Q: What is the target, and where does the binder sit?

A: It is a bacterial toxin of the BrnT family. The binder, a nanobody, is modelled against a largely hydrophobic patch of strands bordered by loops and lysine-bearing helix. Structures and outcomes here are computed, not measured: each effect reflects how a prediction rates the interface.

Q: Numbering runs sequentially along each chain, without an antibody scheme, and each round is compared with the reference, the best design so far. These are the sequences.

Target: MKIDDFMWLPTIVEKLDSKHGVSPEEAEEVFFNKPRFLFVETGLHADEDVYSASGRTNSGRYMVVFFIRKESNTALIISARDMDRKERKRYERK

Starting binder: QVQLVESGGGLVQVGGSLRLSCVVSGSIFVALIMGWYRQAPGKRREMVADIDLLGSTKYAGSVKGRFTISRDNAKKTSYLQMNNVKPEDTGVYYCRLEFRDDYWGQGTQVTVSS

This is the structural model for those sequences.
């Protein structure tokens, strides 16, 4: 999977900042720092399937980013959080 | 048109167990986080537990080790298993769903009696 562009909704930007202390820039960095992609859930319509990207920010923060894959290698980011301990261990082994 | 319907509330004895369920109905894009909050009389509504799409959970310190949240994504349902209940667990339990907006159920009463 290749992702090289992003879409943001203002309400999501606000929630990530207030609830997780995550900026749009940090979430986007995950996609360029050895991301591991996982299919998570089928969407209501075609091209609304949910994926996760697991990776690190440029500062080394371990994150999971949830997104919908749109056309033209674009991710509509819908949530982001720190990896939990199990997720970090799994990510580091590969 | 999203509706959250809680069930399983009621009376339970101290040290007992109770299982709450919340079914999401209507047209929702994605249920990113499903959770449970509670409110005792005269107190603020507080988070009890949440669970995301990948199964990552968070719990309030007062319920860790006693309550377990789980979800069934195919049924759009979350469950709160309440074990070893205490008097301070009494309150109205609200199902919560997070995506772009927050969605709440109407609440179900849990009463812990000795």
């Amino acid at each position: 999977m290749k992702i090289d562009d992003f879409m943001w909704l203002p309400t999501i930007v606000e929630k990530l900042d207030s609830k997780h202390g995550v900026s749009p820039e940090e979430a986007e960095e995950v996609f360029f720092n050895k991301p591991r992609f996982l299919f998570v859930e089928t969407g209501l319509h075609a091209d609304e399937d949910v994926y996760s990207a697991s990776g690190r920010t440029n500062s080394g923060r371990y994150m999971v980013v949830f997104f919908i894959r749109k056309e033209s290698n674009t991710a509509l980011i819908i949530s982001a959080r720190d990896m939990d301990r199990k997720e970090r261990k799994r990510y580091e082994r590969k | 048109q999203v509706q959250l319907v809680e069930s399983g509330g009621g009376l339970v004895q101290v040290g007992g167990s109770l299982r709450l369920s919340c079914v999401v109905s209507g047209s929702i894009f994605v249920a990113l986080i499903m959770g449970w909050y509670r409110q005792a009389p005269g107190k603020r509504r507080e988070m009890v537990a949440d669970i995301d799409l990948l199964g990552s959970t968070k719990y309030a310190g007062s319920v860790k080790g006693r309550f377990t949240i789980s979800r069934d994504n195919a049924k759009k349902t979350s469950y709160l298993q309440m074990n070893n209940v205490k008097p301070e667990d009494t309150g109205v339990y609200y199902c919560r769903l997070e995506f772009r907006d927050d969605y709440w159920g109407q609440g179900t009463q849990v009463t812990v009696s000795s």

What do the binder swaps Phe29→Lys in CDR1 and Arg100→Leu in CDR3 do?

A: The predicted effect is positive, and both enter the reference. Phe29 lay against the target's Glu48 and Ile68; Lys29 meets Leu44 instead. Arg100 touched target Leu9 and made a backbone hydrogen bond to Lys15, whereas Leu100 only grazes that area. Removing positive charge near Lys15 may help, but the swaps share the credit.

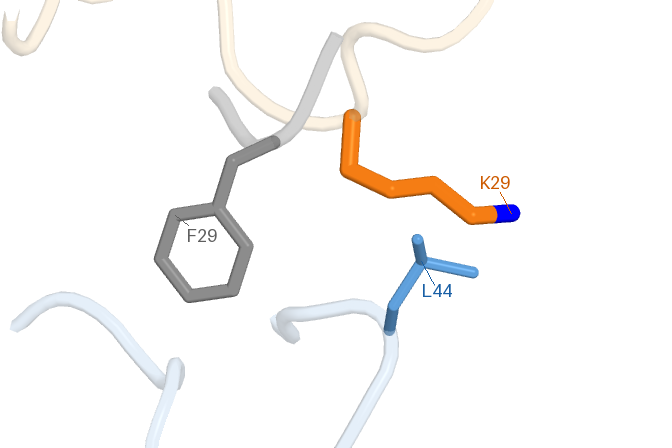
Phe29→Lys beside target Leu44, with the old side chain gray, the new one orange and target residues blue. Each close-up shows one of several predicted models, with close polar atoms joined by dashes; some don't hold up in repeat predictions, and the text doesn't count them.

Q: What about Lys29→Arg with Ser56→Glu in CDR2?

A: A large predicted loss, with no dependable binding position. Lys29 rested on target Leu44, and Ser56 hydrogen-bonded to target Asp84. Glutamate could repel that aspartate, though arginine may also contribute.

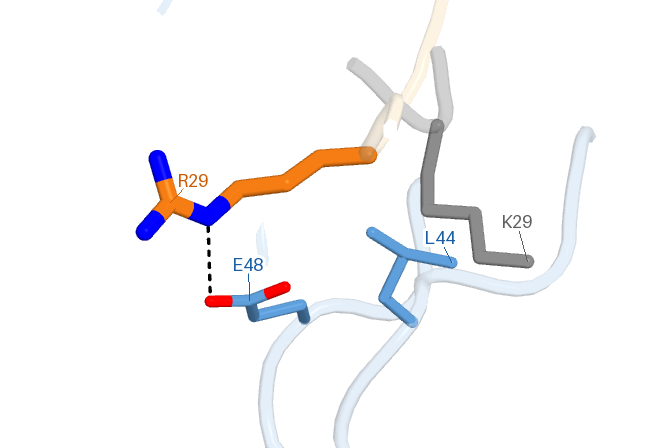
Lys29→Arg with target Leu44 and Glu48.

Q: And Lys29→Tyr with Leu54→Thr in CDR2?

A: The pair comes out far behind, and the prediction cannot settle on a complex. Leu54 covered the target's Val40 and Phe66, which a shorter, more polar threonine may do poorly. Replacing Lys29 at Leu44 could matter too.

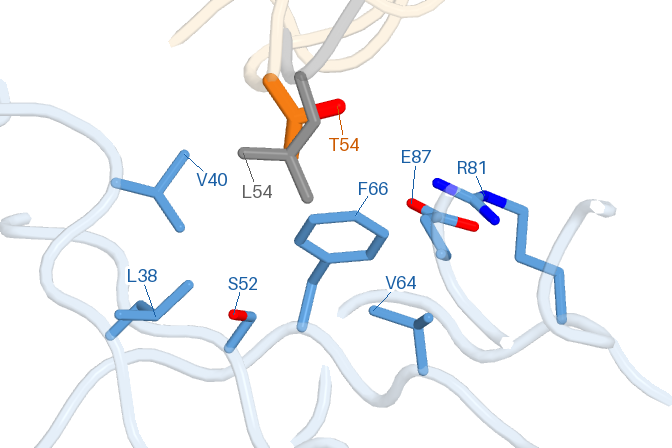
Leu54→Thr near target Val40, Val64 and Phe66.

Q: How do Asp101→Val and Asp102→Tyr fare in CDR3?

A: The predicted effect is negative. Neither residue at 101 touches the target consistently. Asp102 formed a salt bridge with target Lys15, while tyrosine merely brushes Lys15 and Lys19, so the lost charge pairing is a likely cause.

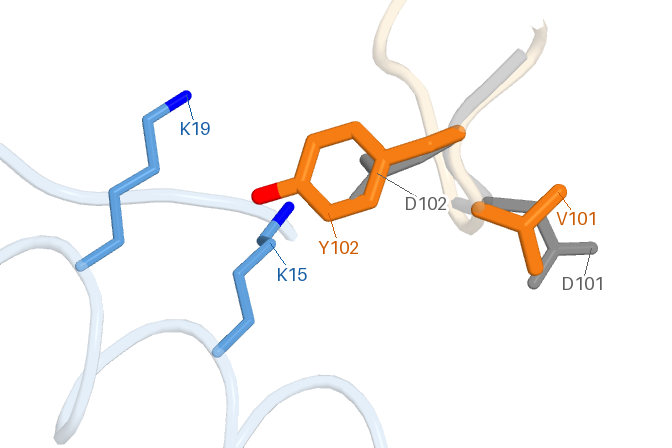
Asp102→Tyr and Asp101→Val with target Lys15 and Lys19.

Q: What follows from Ser56→His with Phe99→Tyr in CDR3?

A: A predicted gain, so both are kept. His56 trades serine's hydrogen bond to target Asp84 for packing against Arg81 and Asp84. Tyr99 retains phenylalanine's contacts with target Val50, Ile68 and Ile78. Histidine's broader surface may help, but neither swap is isolated.

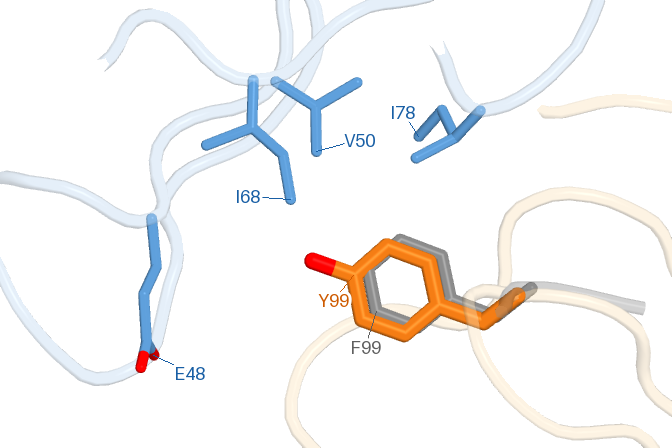
Phe99→Tyr among target Glu48, Val50, Ile68 and Ile78.

Q: What about Leu32→Glu in CDR1 with Asp102→Glu?

A: They fall far behind in the prediction, which finds no reliable placement. Leu32 sat on the target's Phe66 and Ile78, where burying a charge should be costly. That seems likelier to matter than lengthening the acid that paired with target Lys15.

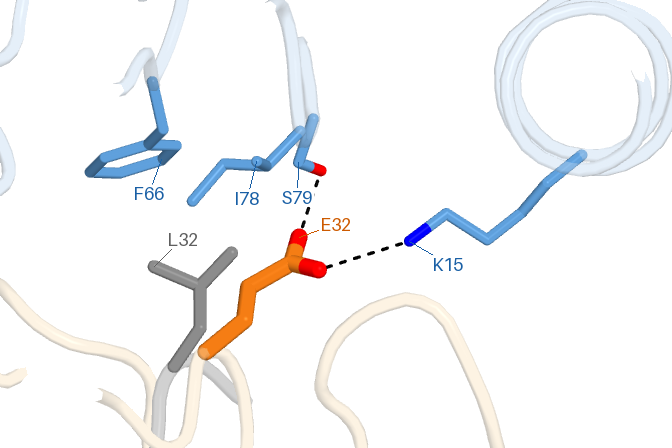
Leu32→Glu with target Lys15, Phe66, Ile78 and Ser79.

Q: And Leu54→Pro alone?

A: The predicted effect is strongly negative, and the binder's position becomes uncertain. Proline lacks leucine's reach toward target Val40 and Phe66, and its ring restricts the backbone, possibly distorting CDR2.

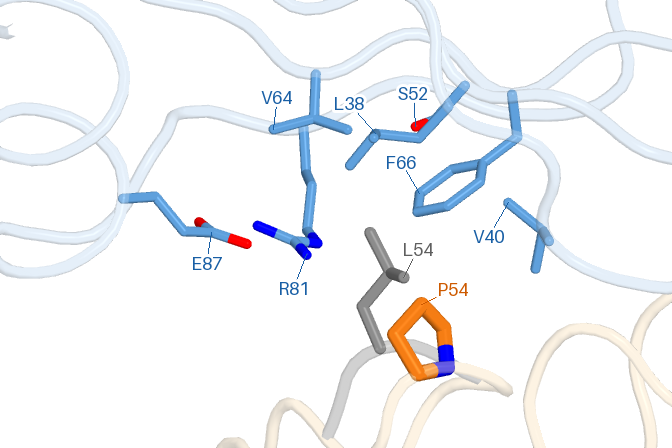
Leu54→Pro near target Val40, Phe66 and Arg81.

Q: What does Asp52→Gly in CDR2 do alongside Leu100→Phe?

A: It gives a large predicted loss, without a trustworthy model of the complex. Glycine removes the side chain that touched target Phe66 and formed a salt bridge with Arg81. In the reference, Leu100 now nestles against target Ile68 and Ile78, where phenylalanine may be too bulky. Either could be responsible.

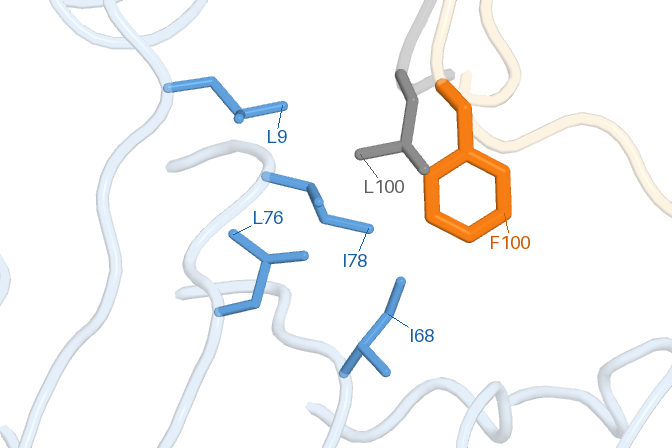
Leu100→Phe, laid onto the earlier design's pose, with target Leu9, Ile68, Leu76 and Ile78.

Q: How does His56→Tyr compare?

A: It comes out behind in the prediction. Both rings lie against target Arg81 and Asp84, so the local contacts don't explain it. Farther away, binder Asp102 loses its salt bridge to Lys15 while binder Glu98 packs against that lysine, suggesting a small rearrangement.

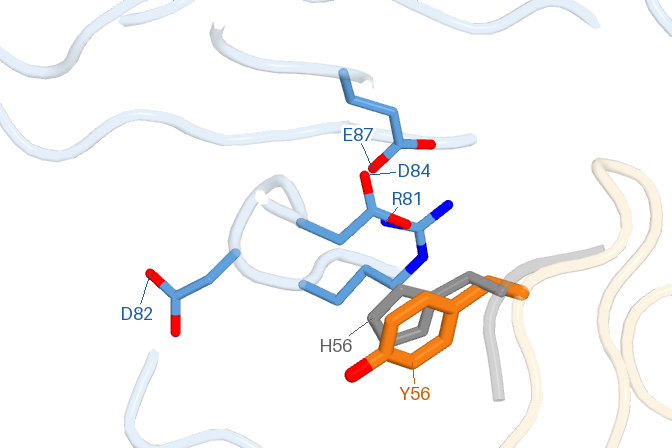
His56→Tyr with target Arg81, Asp82, Asp84 and Glu87.

Q: What about Asp52→Asn with Lys58→Arg, both in CDR2?

A: The predicted loss is large, and no convincing arrangement emerges. Asparagine keeps aspartate's size but lacks the charge that paired with target Arg81. Arginine may also disturb the hydrogen bond Lys58 made to target His20, so the cause remains open.

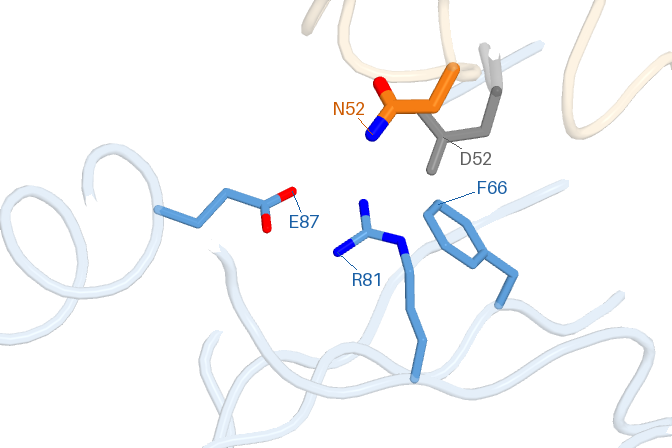
Asp52→Asn with target Phe66, Arg81 and Glu87.

Q: And Leu100→Gln?

A: Far behind in the prediction. Glutamine leaves the target's Ile68 and Ile78 for Leu9 and a backbone hydrogen bond to Lys15, much like the original arginine. Binder Asp50 and Glu98 lose salt bridges to Lys19 and Lys15, respectively, and new contacts, including binder Lys76 with target Glu41, don't compensate. A nonpolar side chain here seems to help seat CDR3.

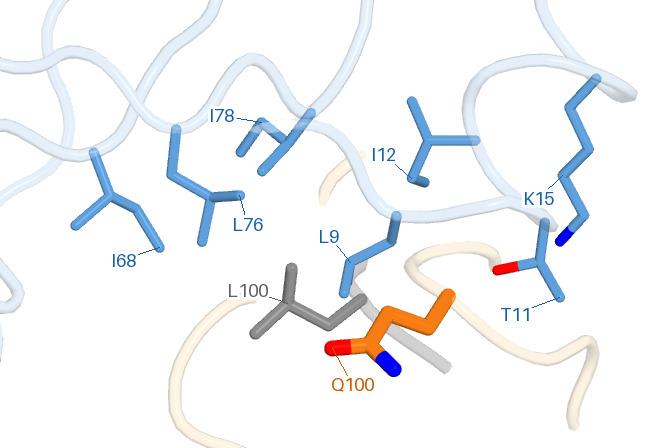
Leu100→Gln with target Leu9, Lys15, Ile68 and Ile78.

Q: What happens with Leu54→Trp?

A: A large predicted loss, leaving the docking unresolved. Tryptophan is hydrophobic but probably too big for leucine's place against target Val40 and Phe66. Together with proline, this suggests that shape matters here.

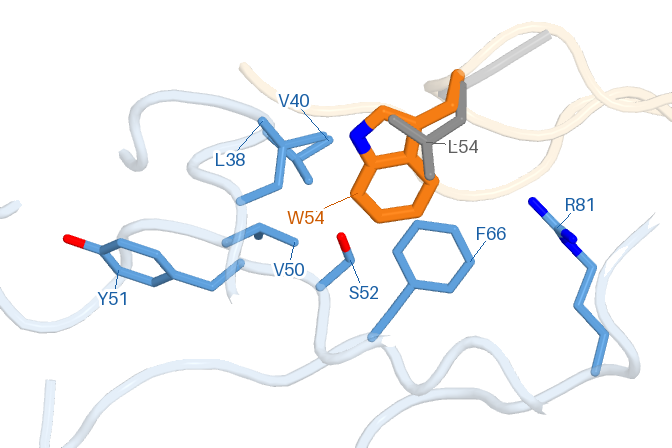
Leu54→Trp, laid onto the earlier design's pose, near target Val40, Ser52 and Phe66.

Q: And Leu53→Ile in CDR2?

A: It comes out ahead in the prediction and joins the reference. Leucine touched target Val40 and Glu41; isoleucine keeps just Val40. Branching closer to the backbone might steady the loop, but the contacts alone don't explain the gain.

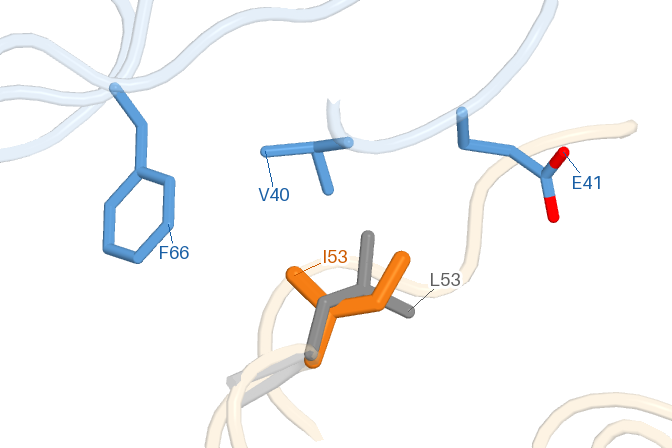
Leu53→Ile with target Val40, Glu41 and Phe66.

Q: What does Val30→Ile do in CDR1?

A: The predicted effect is about neutral, so valine stays. Both meet the target's Glu41 and Val50; the extra carbon apparently fits without adding anything useful.

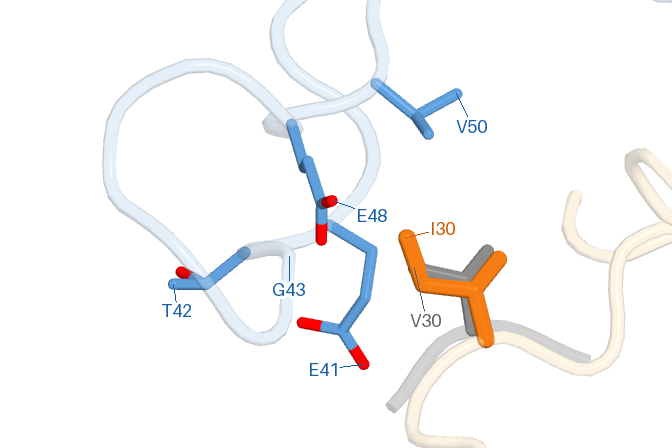
Val30→Ile with target Glu41, Thr42 and Val50.

Q: How about Tyr99→His with Leu100→Asn?

A: The predicted effect is sharply negative, with no well-defined complex. Tyr99 and Leu100 together covered target Ile68 and Ile78, with tyrosine also reaching Val50. More polar replacements probably suit that oily surface poorly, as glutamine at 100 suggested.

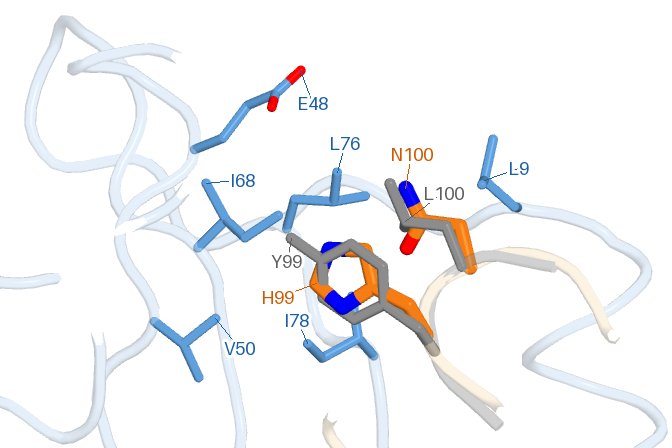
Tyr99→His and Leu100→Asn with target Val50, Ile68 and Ile78.

Q: And Leu32→Met?

A: A predicted loss. Methionine still reaches target Phe66 and Ile78, and binder Lys29 gains a hydrogen bond to Thr42. However, binder Val30, Asp52 and Tyr99 slip off Glu41, Phe66 and Val50, respectively. Branched leucine may support its neighbours better than flexible methionine.

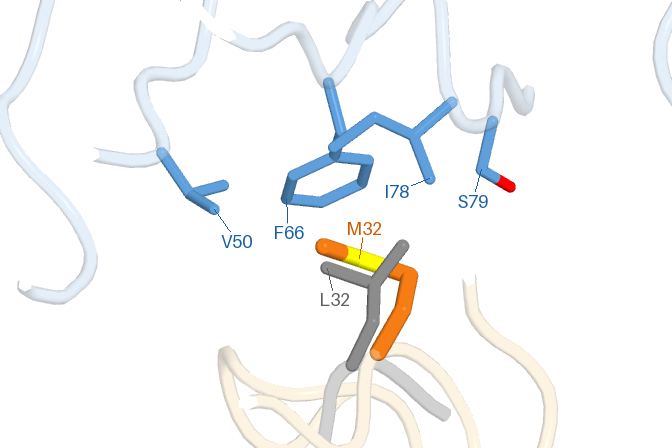
Leu32→Met with target Val50, Phe66, Ile78 and Ser79.

Q: What about Glu98→Asp with Tyr99→Trp in CDR3?

A: This pair lands far behind in the prediction. Glu98 formed salt bridges with target Lys15 and Lys19; the shorter aspartate reaches only Lys15. Trp99 keeps tyrosine's partners and adds a backbone hydrogen bond to Lys15, but binder Leu100 loses Ile68 and Asp52 loses Phe66. Reduced reach, crowding or both could be at work.

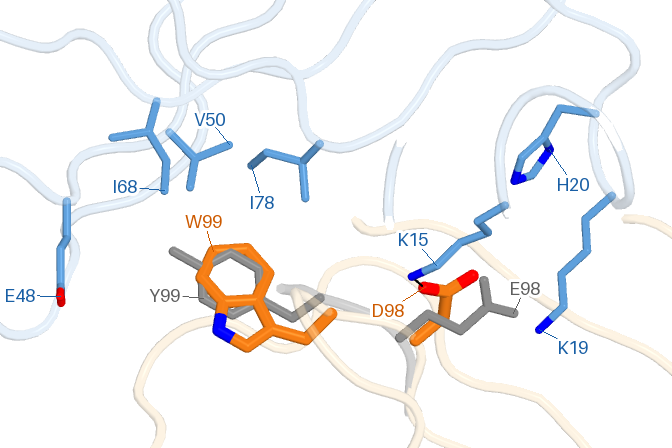
Tyr99→Trp and Glu98→Asp with target Lys15, Lys19, Val50, Ile68 and Ile78.

Q: And Val30→Ala with Leu100→Val?

A: The predicted effect is negative. Ala30 only skims target Glu41 and Val50, and Val100 hardly reaches Ile68 and Ile78, all surfaces the larger residues rested on. Both remain nonpolar, so lost volume is the likely problem.

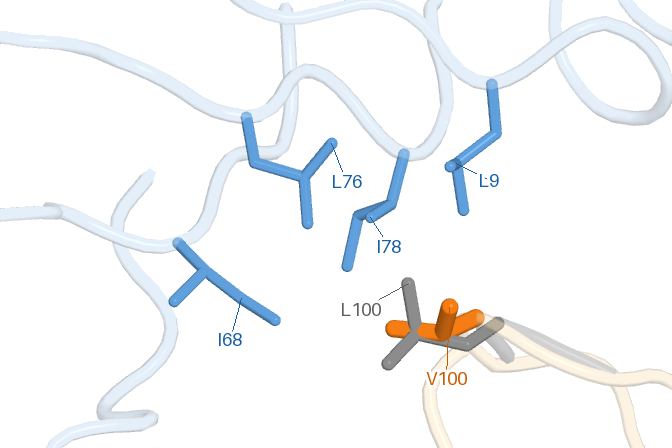
Leu100→Val with target Leu9, Ile68, Leu76 and Ile78.

Q: What does Ala31→Leu do in CDR1?

A: It brings a predicted gain and is kept. Neither residue makes lasting contact with the target, so the benefit is probably indirect, perhaps through loop shape. Binder Lys29 shifts from target Gly43 to Thr42, forming a hydrogen bond, and Ile53 gains contact with Phe66.

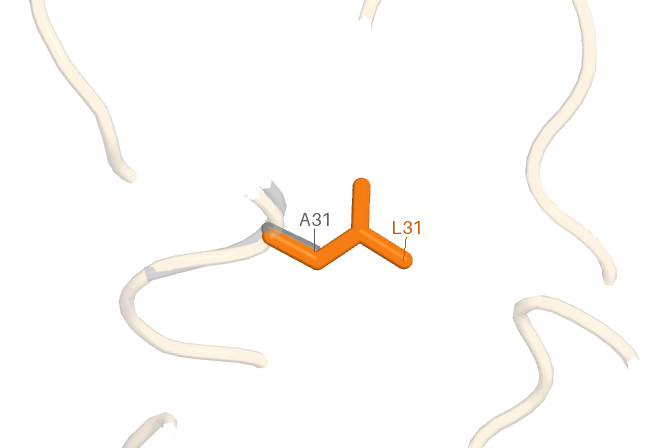
Ala31→Leu, with no target residue close enough to be drawn.

Q: Which design is best overall?

A: The one carrying Phe29→Lys, Ala31→Leu, Leu53→Ile, Ser56→His, Phe99→Tyr and Arg100→Leu. It comes out far ahead of the start, with a confidently predicted interface, though real binding is unknown.

Final binder: QVQLVESGGGLVQVGGSLRLSCVVSGSIKVLLIMGWYRQAPGKRREMVADIDILGHTKYAGSVKGRFTISRDNAKKTSYLQMNNVKPEDTGVYYCRLEYLDDYWGQGTQVTVSS

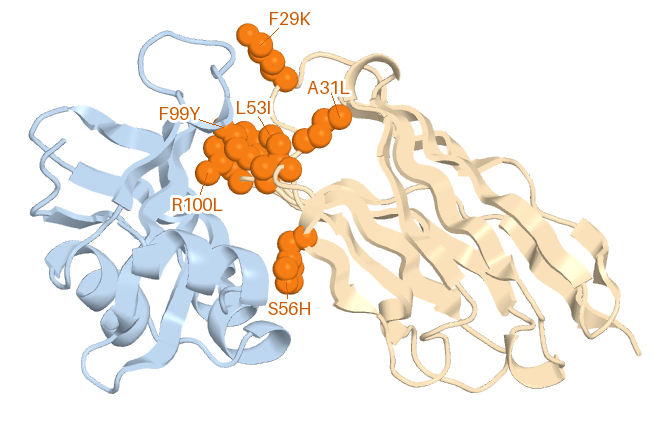
The whole final complex, with the target pale blue, the binder pale orange and side chains that differ from the start as orange spheres.

Q: What does this target want from a binder?

A: The predictions favor closely fitted hydrophobic side chains over its strands. Binder Leu32 covers Phe66 and Ile78, Ile53 and Leu54 cover Val40 and Phe66, and Tyr99 and Leu100 cover Ile68 and Ile78. Valine or isoleucine at 30 suits target Val50, and leucine at 31 appears to help indirectly.

Around that core, they favor keeping acids opposite the target's positive charges: Asp52 at Arg81, Asp50 at Lys19, Asp102 at Lys15, and Glu98 reaching both lysines. Binder Lys29, His56 and Lys58 complete the rim at Thr42, Asp84 and His20, respectively. Support for the acids comes from contacts and paired swaps, so their individual worth is less certain.

The predictions argue against proline or tryptophan at 54, methionine at 32, tyrosine at 56 and glutamine at 100. More tentatively, they disfavor putting charge into the hydrophobic core, shrinking its side chains, or removing the acids around it.